Nanobody binder review: a Flavobacterium Hpt domain-containing protein

The target is an Hpt domain-containing protein from Flavobacterium: MEEPNFTYLNSLTAGDKAFEEKILKIIITEFPEEKNLYLNNIILNKLDQAANNVHKIKHKISLLGLEQSYGLASQHELNLINDNSILHEDFTEILNTINRFLKEL

The starting nanobody, numbered sequentially rather than by an antibody scheme: EVQLVESGGGLVEAGGSLRLSCVASGLTLSDYVLAWFRQVPGQEREFVSHINRSGGSTYYADSVKGRFTISRDNAKNAMYLQMNELKPDDTAVYYCAALRLRSASDNGDQPNLFWGQGTQVTVSS

Structure prediction before any mutation:
């Protein structure tokens, strides 16, 4: 099972812990709102808007080192643009994994 | 005919609890992703909680997390919202929603989204 981690974030910041923590704080602050916007839009069947939400969330997925989840999110975004929401539940499992990880920090 | 019927609303003092039910007829809820929304007059509907078809994954708005619990009972064709530690800010009409996920093979002939009529929850201070 793929787990969130800081490998990519550490590489991106060149080992600068203060910078890493600043980026992480942004993720902690923005992710809950982005998740809620996504859930609102998908349930209301606003699939183009939901795709925009996935687009923003997938970059945080990448920052948390979730390469396989980033691939799934990218496919889900494409599917939503094409009026297809079949990956919604798989995507929400990614959101749940991130939410649990962020709560434990 | 498809109907989603909410019940269990009412007047309660702050700190109290209510349990909302949503019972469906004309559709099988186990095929649907389910959600609760709420609405204060003059505002857009606000997401409250969501539960996947399996019932294993649940999601909550930050404002209700830790106080509300969504569940489903497929045998009774029903969904529930247990609301604890209620606050005046929770006052709203609560709606259940059932969403059928689209696949690439769907024609789009059937409605994907059904709403209930709503039930009033009023929390007094």
């Amino acid at each position: 099972m793929e787990e969130p981690n800081f490998t990519y974030l550490n590489s991106l910041t060149a080992g600068d812990k203060a910078f890493e923590e600043k980026i992480l704080k942004i993720i902690i602050t923005e992710f809950p709102e982005e998740k809620n916007l996504y859930l609102n839009n998908i349930i209301l069947n606003k699939l183009d808007q939901a795709a925009n939400n996935v687009h923003k969330i997938k970059h945080k997925i990448s920052l948390l080192g979730l390469e396989q989840s980033y691939g799934l999110a990218s496919q889900h975004e494409l599917n939503l643009i094409n009026d297809n929401s079949i990956l919604h539940e798989d995507f929400t499992e990614i959101l749940n994994t991130i939410n649990r990880f962020l709560k434990e920090l | 005919e498809v109907q989603l019927v909410e019940s269990g609303g009412g007047l309660v003092e702050a700190g109290g609890s209510l349990r909302l039910s949503c019972v469906a007829s004309g559709l099988t809820l186990s095929d649907y992703v389910l959600a609760w929304f709420r609405q204060v007059p003059g505002q857009e509907r606000e997401f409250v909680s969501h539960i996947n078809r399996s019932g294993g994954s649940t999601y909550y708005a930050d404002s209700v997390k830790g106080r509300f619990t969504i569940s489903r009972d497929n045998a009774k064709n029903a969904m529930y919202l247990q609301m604890n530690e209620l606050k005046p800010d929770d006052t709203a009409v609560y709606y259940c929603a059932a969403l059928r996920l689209r696949s690439a093979s769907d024609n789009g002939d059937q409605p994907n989204l059904f709403w209930g009529q709503g039930t009033q929850v009023t929390v007094s201070s």

Structures and outcomes alike come from computer prediction, with nothing measured in a lab.

1. R102Y/L113I changes two binder residues in CDR3. R102 forms a salt bridge with target D83 and backbone hydrogen bonds with target S85 and I86, while L113 rests against target L44. For this variant, predicted binding strength shrinks sharply, so the starting sequence remains the working design. No reliable binding pose emerges, and neither swap can be singled out.

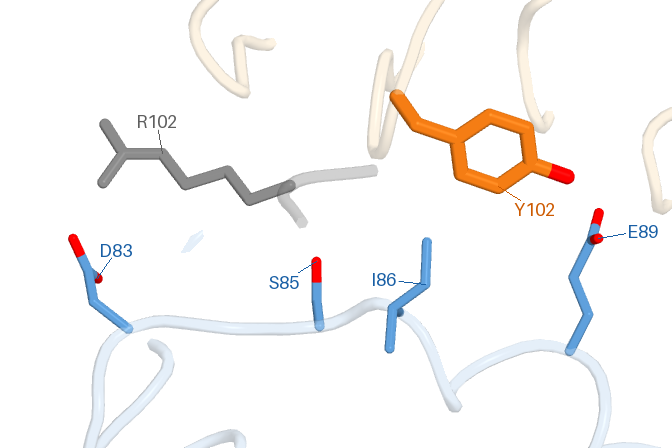
R102Y overlaid on the earlier pose, with the old side chain gray, the new one orange and target D83, S85, I86 and E89 blue. In every panel, a dashed line is a polar contact in that particular model; some don't hold up in repeat predictions, and the text doesn't count them.

2. A35I/S57D/A104L alters all three binder loops. A35 sits against target I43, S57 hydrogen-bonds to target E93, and A104 grazes target N84. The combination is expected to weaken binding greatly. Its placement is uncertain, but isoleucine may crowd I43, and aspartate may repel E93.

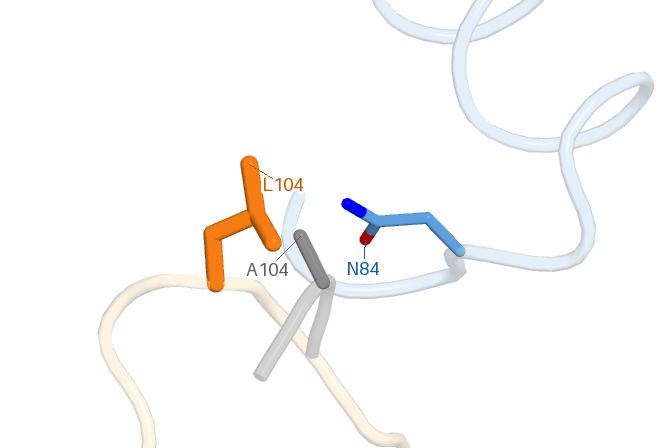
A104L overlaid on the earlier pose, beside target N84.

3. N52Q/L99S/L101F replaces binder N52, which touches target E89, L99, which touches target I43, and L101, which lies against target H88 and E89. Predicted binding is far down against the working design. The new contacts cannot be trusted, though trading one leucine for a small polar group and another for a ring plausibly spoils the packing of CDR3.

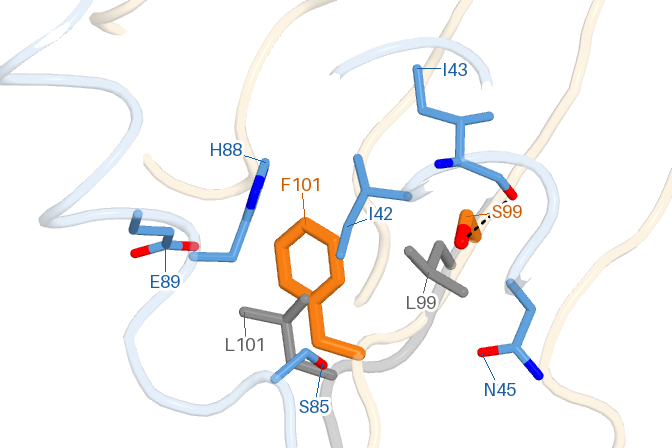
L101F and L99S with target I43, H88 and E89.

4. V33T/A35P/L99E changes binder V33, next to target E89, along with A35 and L99, both against target I43. One would expect this variant to bind much more weakly than the working design. It finds no dependable pose. Proline may distort the strand at 35, and glutamate would put a charge beside hydrophobic I43.

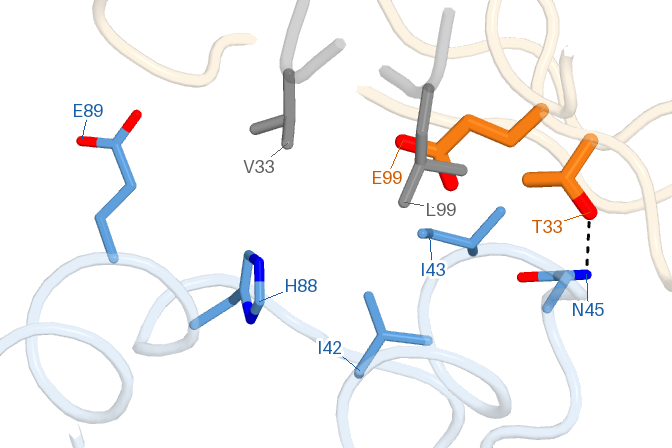
L99E and V33T with target I43, H88 and E89.

5. N52P/L113W swaps a CDR2 contact with target E89 and a CDR3 contact with target L44. The prediction places it far below the working design. With no clear bound structure, a backbone strained by proline and a tryptophan too large for its site are only possibilities.

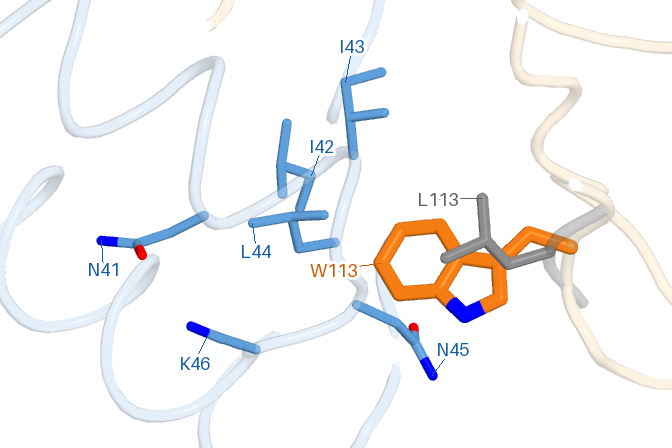
L113W overlaid on the earlier pose, near target I43, L44 and N45.

6. Y59F removes the hydroxyl from a CDR2 tyrosine that lies against target L39, T92 and N96 and hydrogen-bonds to T92 and the backbone of T92 and E93. For this variant, computed binding strength grows, and it becomes the working design. F59 keeps the packing without the hydrogen bonds, while binder F47 gains contact with target N40 and binder L101 with target S85. The hydroxyl's bonds may not have repaid the cost of taking it out of water.

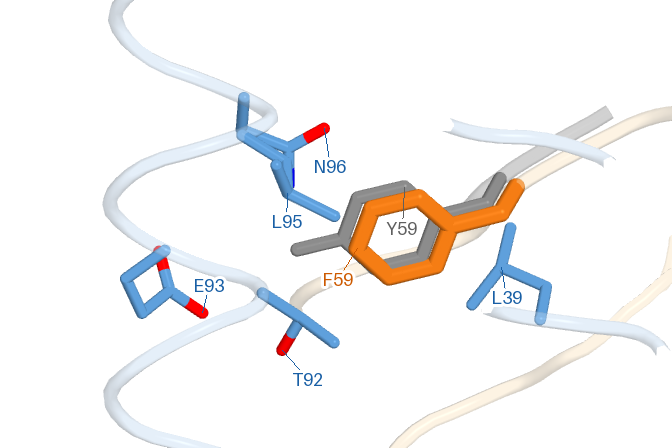
Y59F among target L39, T92, E93 and N96.

7. A97Y/L101D changes binder A97, which only brushes target I43, and L101, now against target S85, H88 and E89. The pair is expected to weaken binding severely. No convincing complex is modelled. Aspartate beside E89 would pair like charges, and tyrosine may not fit where alanine does.

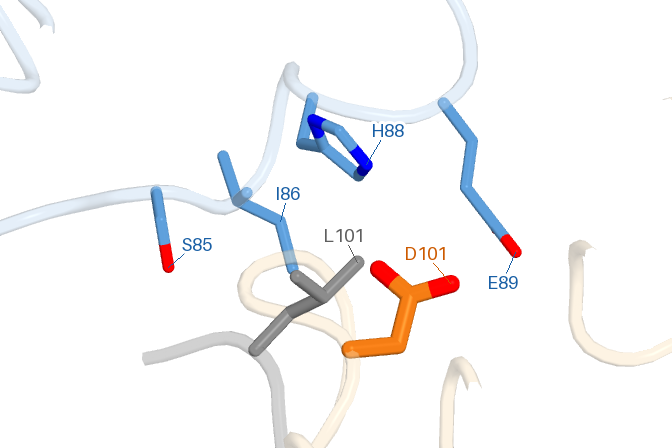
L101D overlaid on the earlier pose, near target S85, H88 and E89.

8. R53K/L101G replaces binder R53, which holds target E89 through packing, a salt bridge and a backbone hydrogen bond, and strips away the leucine touching target S85, H88 and E89. Modelled binding drops far below that of the working design, and the pose is unresolved. Lysine keeps the charge whereas glycine leaves nothing to pack, so L101G is a natural suspect, although it is not isolated.

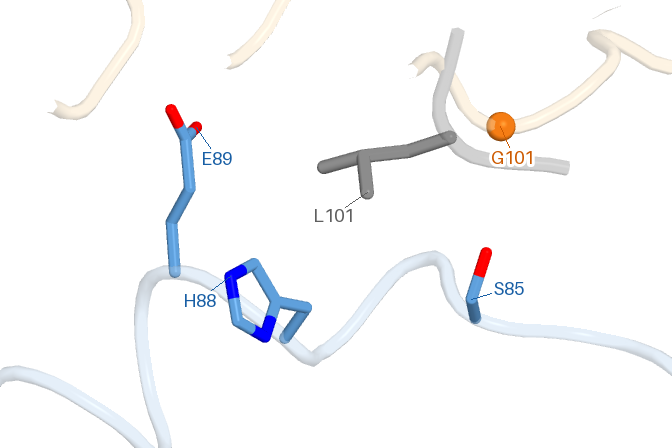
L101G overlaid on the earlier pose, near target S85, H88 and E89.

9. R102F/A104G alters binder R102, paired with target D83 and bonded through its backbone to target S85 and I86, and A104, lightly touching target N84. One would expect much weaker binding than with the working design. The binder has no well-defined placement. Losing the charge or loosening the loop with glycine could each unsettle the backbone pairing.

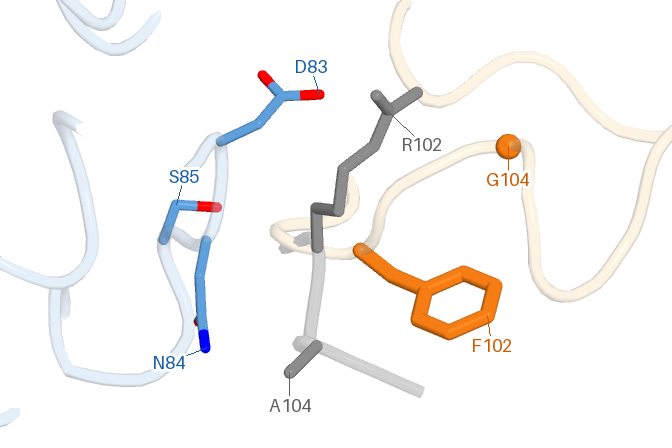
R102F and A104G overlaid on the earlier pose, near target D83, N84 and S85.

10. S54G/F59Y/A104P changes binder S54, which has no consistent target contact, F59, against target L39, T92 and N96, and A104, at the edge of target N84. The prediction places it below the working design. Y59 hydrogen-bonds to T92 again but no longer packs against N96, and P104 settles against N84. The decline fits the earlier preference for phenylalanine over tyrosine, though the other swaps may contribute.

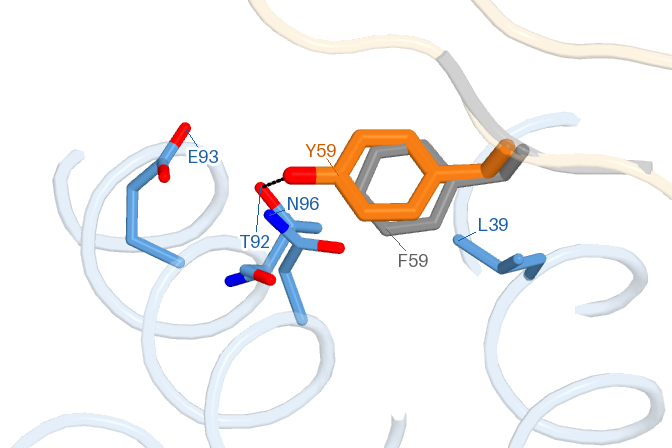
F59Y among target L39, T92, E93 and N96.

11. V33R/L113T replaces the binder's valine beside target E89 and its leucine against target L44. For this variant, predicted binding strength shrinks steeply. Arginine might seem a good partner for E89, but no trustworthy pose supports such a salt bridge. It may be too bulky here, and threonine may cover L44 poorly.

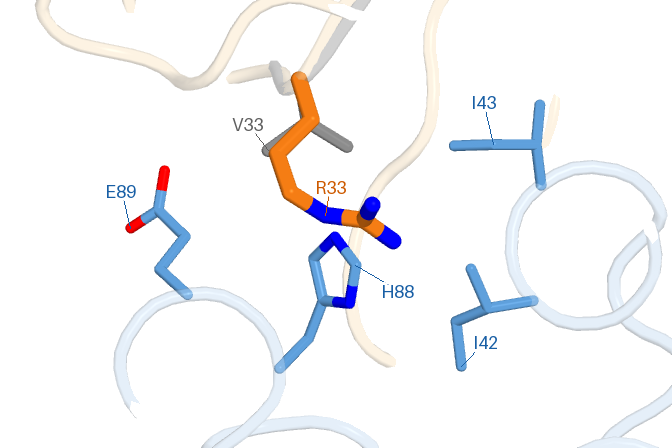
V33R overlaid on the earlier pose, near target I43, H88 and E89.

12. N52I/S103G/G108P changes binder N52, which touches target E89 and at this stage hydrogen-bonds to target T92, S103, against target I86, and G108, which has no lasting target contact. The set is expected to improve binding, and all three swaps enter the working design. I52 keeps the E89 contact without the hydrogen bond, G103 only skims target N84 and I86, and P108 still has no regular partner. Isoleucine may suit the carbon stem of E89, or the other swaps may favor the bound shape of CDR3; the credit cannot be divided.

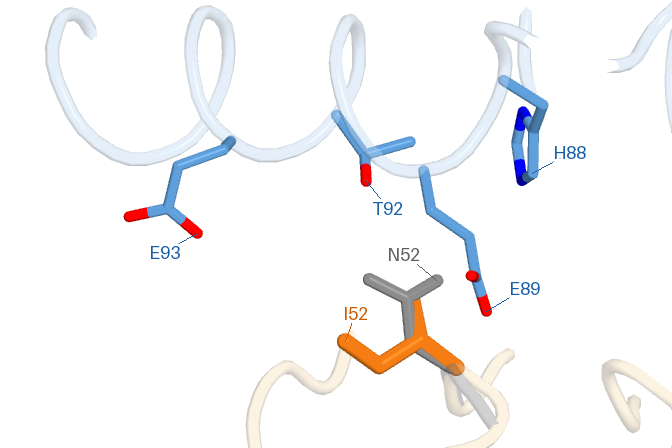
N52I with target H88, E89, T92 and E93.

13. L101Q puts a polar amide in place of the binder leucine lying against target S85, H88 and E89. Predicted binding is sharply down from the working design. Q101 still touches H88 and E89 and adds hydrogen bonds to the backbone of target S85 and I86. However, binder R102 loses its backbone bond to I86, and binder N112 loses a hydrogen bond to target N45. The site seems to prefer a nonpolar side chain, perhaps because an amide competes with the loop's existing backbone pairing.

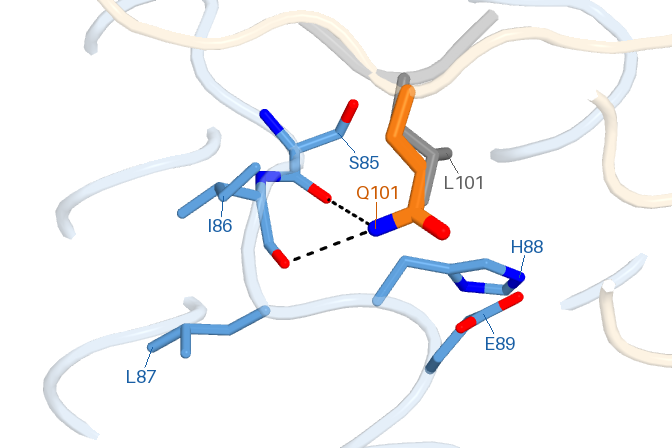
L101Q with target S85, I86, H88 and E89.

14. R53Y/L101Y/R102K replaces the binder's salt bridge partner for target E89, its leucine against target S85, H88 and E89, and the arginine whose backbone pairs with target S85 and I86. One would expect this variant to bind far more weakly than the working design. No reliable geometry is available to explain it, but lost charge at 53 and added bulk at 101 are both candidates.

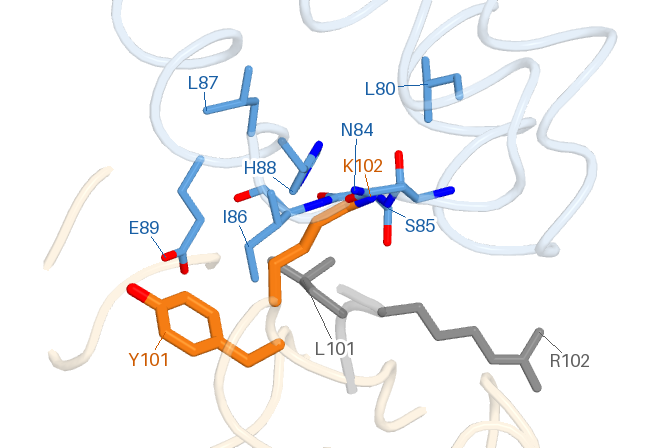
R102K and L101Y overlaid on the earlier pose, near target S85, I86, H88 and E89.

15. F59W/L99F enlarges binder F59, against target L39, T92 and N96, and L99, against target I43. The prediction places it well below the working design, by a large margin. W59 reaches target K35, L39, L95, N96 and N99 and hydrogen-bonds to N96, while F99 spreads over target I42, I43 and N45. These broader contacts do not explain the loss; possibly the larger rings keep the rest of the binder from seating well.

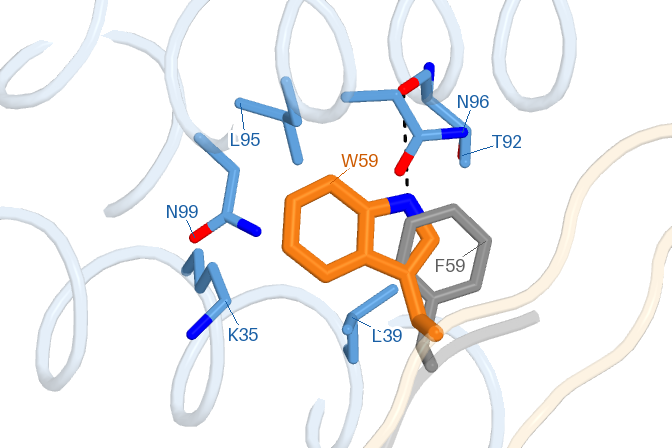
F59W among target K35, L39, L95, N96 and N99.

16. L101Y, now alone, replaces the binder leucine that meets target S85, H88 and E89. For this variant, computed binding strength shrinks drastically, and no credible pose remains. Tyrosine is thus enough to cause a large loss. Together with the other swaps at 101, this suggests that both the shape and the nonpolar character of leucine matter.

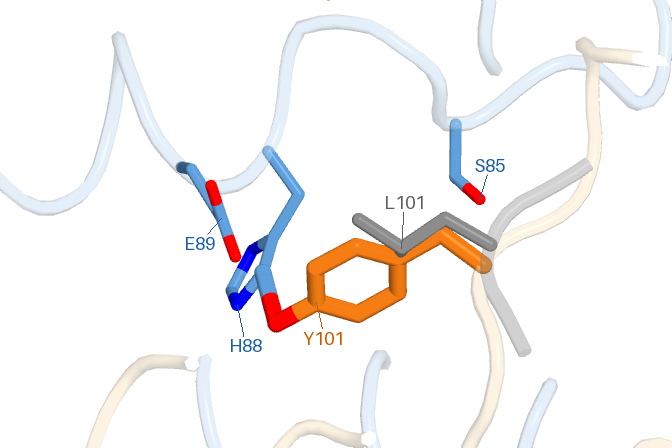
L101Y with target S85, H88 and E89.

17. A35L enlarges the CDR1 alanine that sits against target I43. It is expected to weaken binding greatly. The binder cannot be placed with confidence, but the likely reason is space: binder F37, H50 and L99 also gather around I43, perhaps leaving room for little more than a methyl group. The variants carrying isoleucine or proline here agree with that reading.

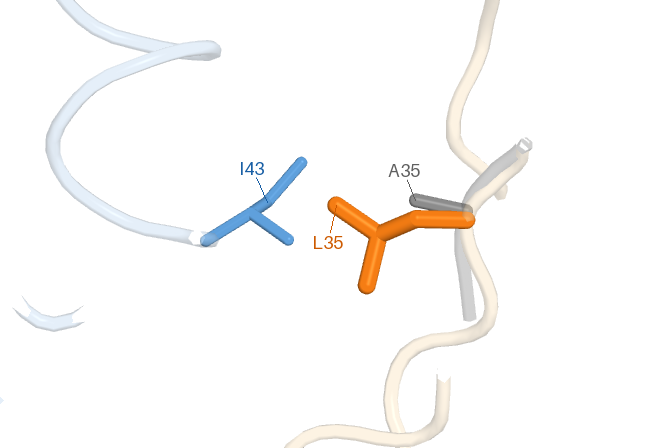
A35L overlaid on the earlier pose, beside target I43.

18. D31N/F59L changes binder D31, a CDR1 residue with no persistent target contact, and F59, against target L39, T92 and N96. Predicted binding is up on the working design, and both swaps are carried forward. L59 keeps those contacts and adds target L95. The backbones of binder T58 and Y60 gain hydrogen bonds to target N96 and K35 respectively, and binder K65 no longer sits near the like charge of K35. A smaller side chain may let this strand settle closer, though D31N could also help by removing a negative charge.

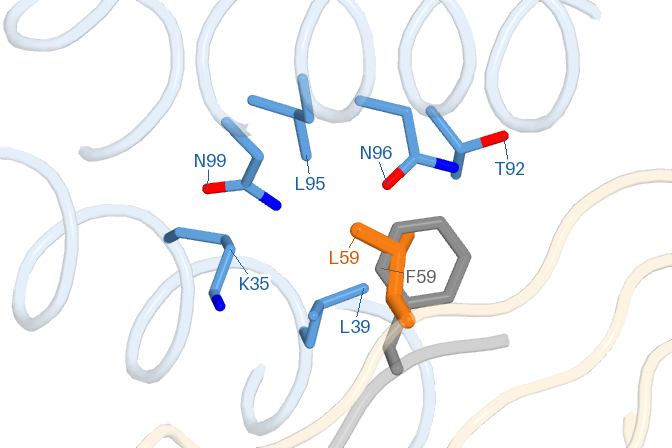
F59L among target K35, L39, T92, L95 and N96.

19. S57A/L113N replaces the binder serine that hydrogen-bonds to target E93 and the leucine resting on target L44. One would expect this variant to bind more weakly than the working design, and it is not kept. A57 makes only glancing contact with target T92, E93 and N96, as does N113 with target I43, L44 and N45, and binder H50 loses its packing against I43. Either the missing hydrogen bond or the thinner hydrophobic cover could account for the decline.

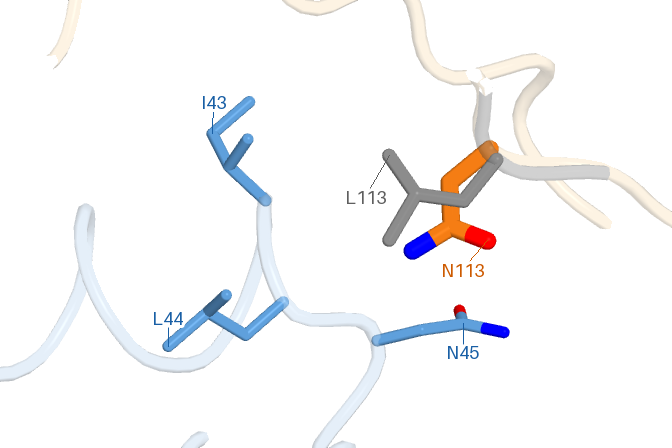
L113N with target I43, L44 and N45.

The best design overall is variant 18, which carries D31N/N52I/Y59L/S103G/G108P and is predicted to bind far better than the start, with a confidently modelled interface: EVQLVESGGGLVEAGGSLRLSCVASGLTLSNYVLAWFRQVPGQEREFVSHIIRSGGSTLYADSVKGRFTISRDNAKNAMYLQMNELKPDDTAVYYCAALRLRGASDNPDQPNLFWGQGTQVTVSS

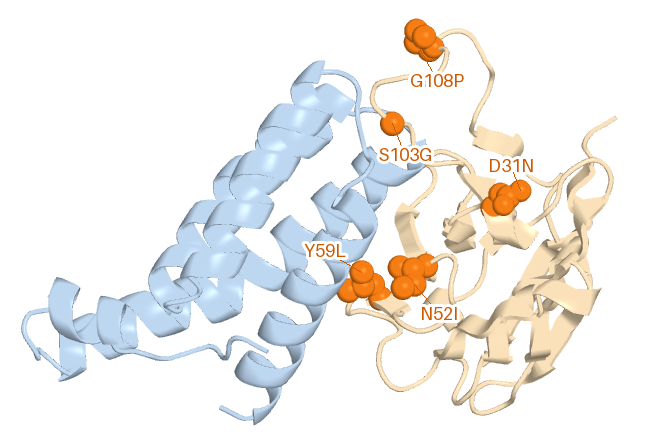
The final complex, with the target pale blue, the binder pale orange and the side chains that differ from the start as orange spheres.

The predictions favor a binder that covers the target's hydrophobic L39, I43 and L44 with closely fitting side chains. Binder A35, L99 and L113 do this alongside F37, F47, H50 and W115, which are never varied. Alanine is favored at 35, while the case for leucine at 99 and 113 rests on combined swaps. At binder 59, facing target L39, T92, L95 and N96, a moderate nonpolar side chain does best: phenylalanine outperforms tyrosine, and leucine, paired with D31N, does better still.

Around target H88 and E89, the clearest preference is for leucine at binder 101. The best design also has binder V33 and I52 against target E89, R53 in a salt bridge with it, S57 hydrogen-bonded to target E93, and the R102 backbone paired with target S85 and I86, although no single swap tests these positions.

The predictions argue against extra bulk at binder 35 and against polar or aromatic replacements at 101. Less directly, they disfavor larger rings at 59 and 99 together, polar residues at 99 or 113, and replacing R53 or R102. On this surface, added contacts or side-chain hydrogen bonds are a poor guide to predicted binding, and a snug nonpolar fit appears to count for more.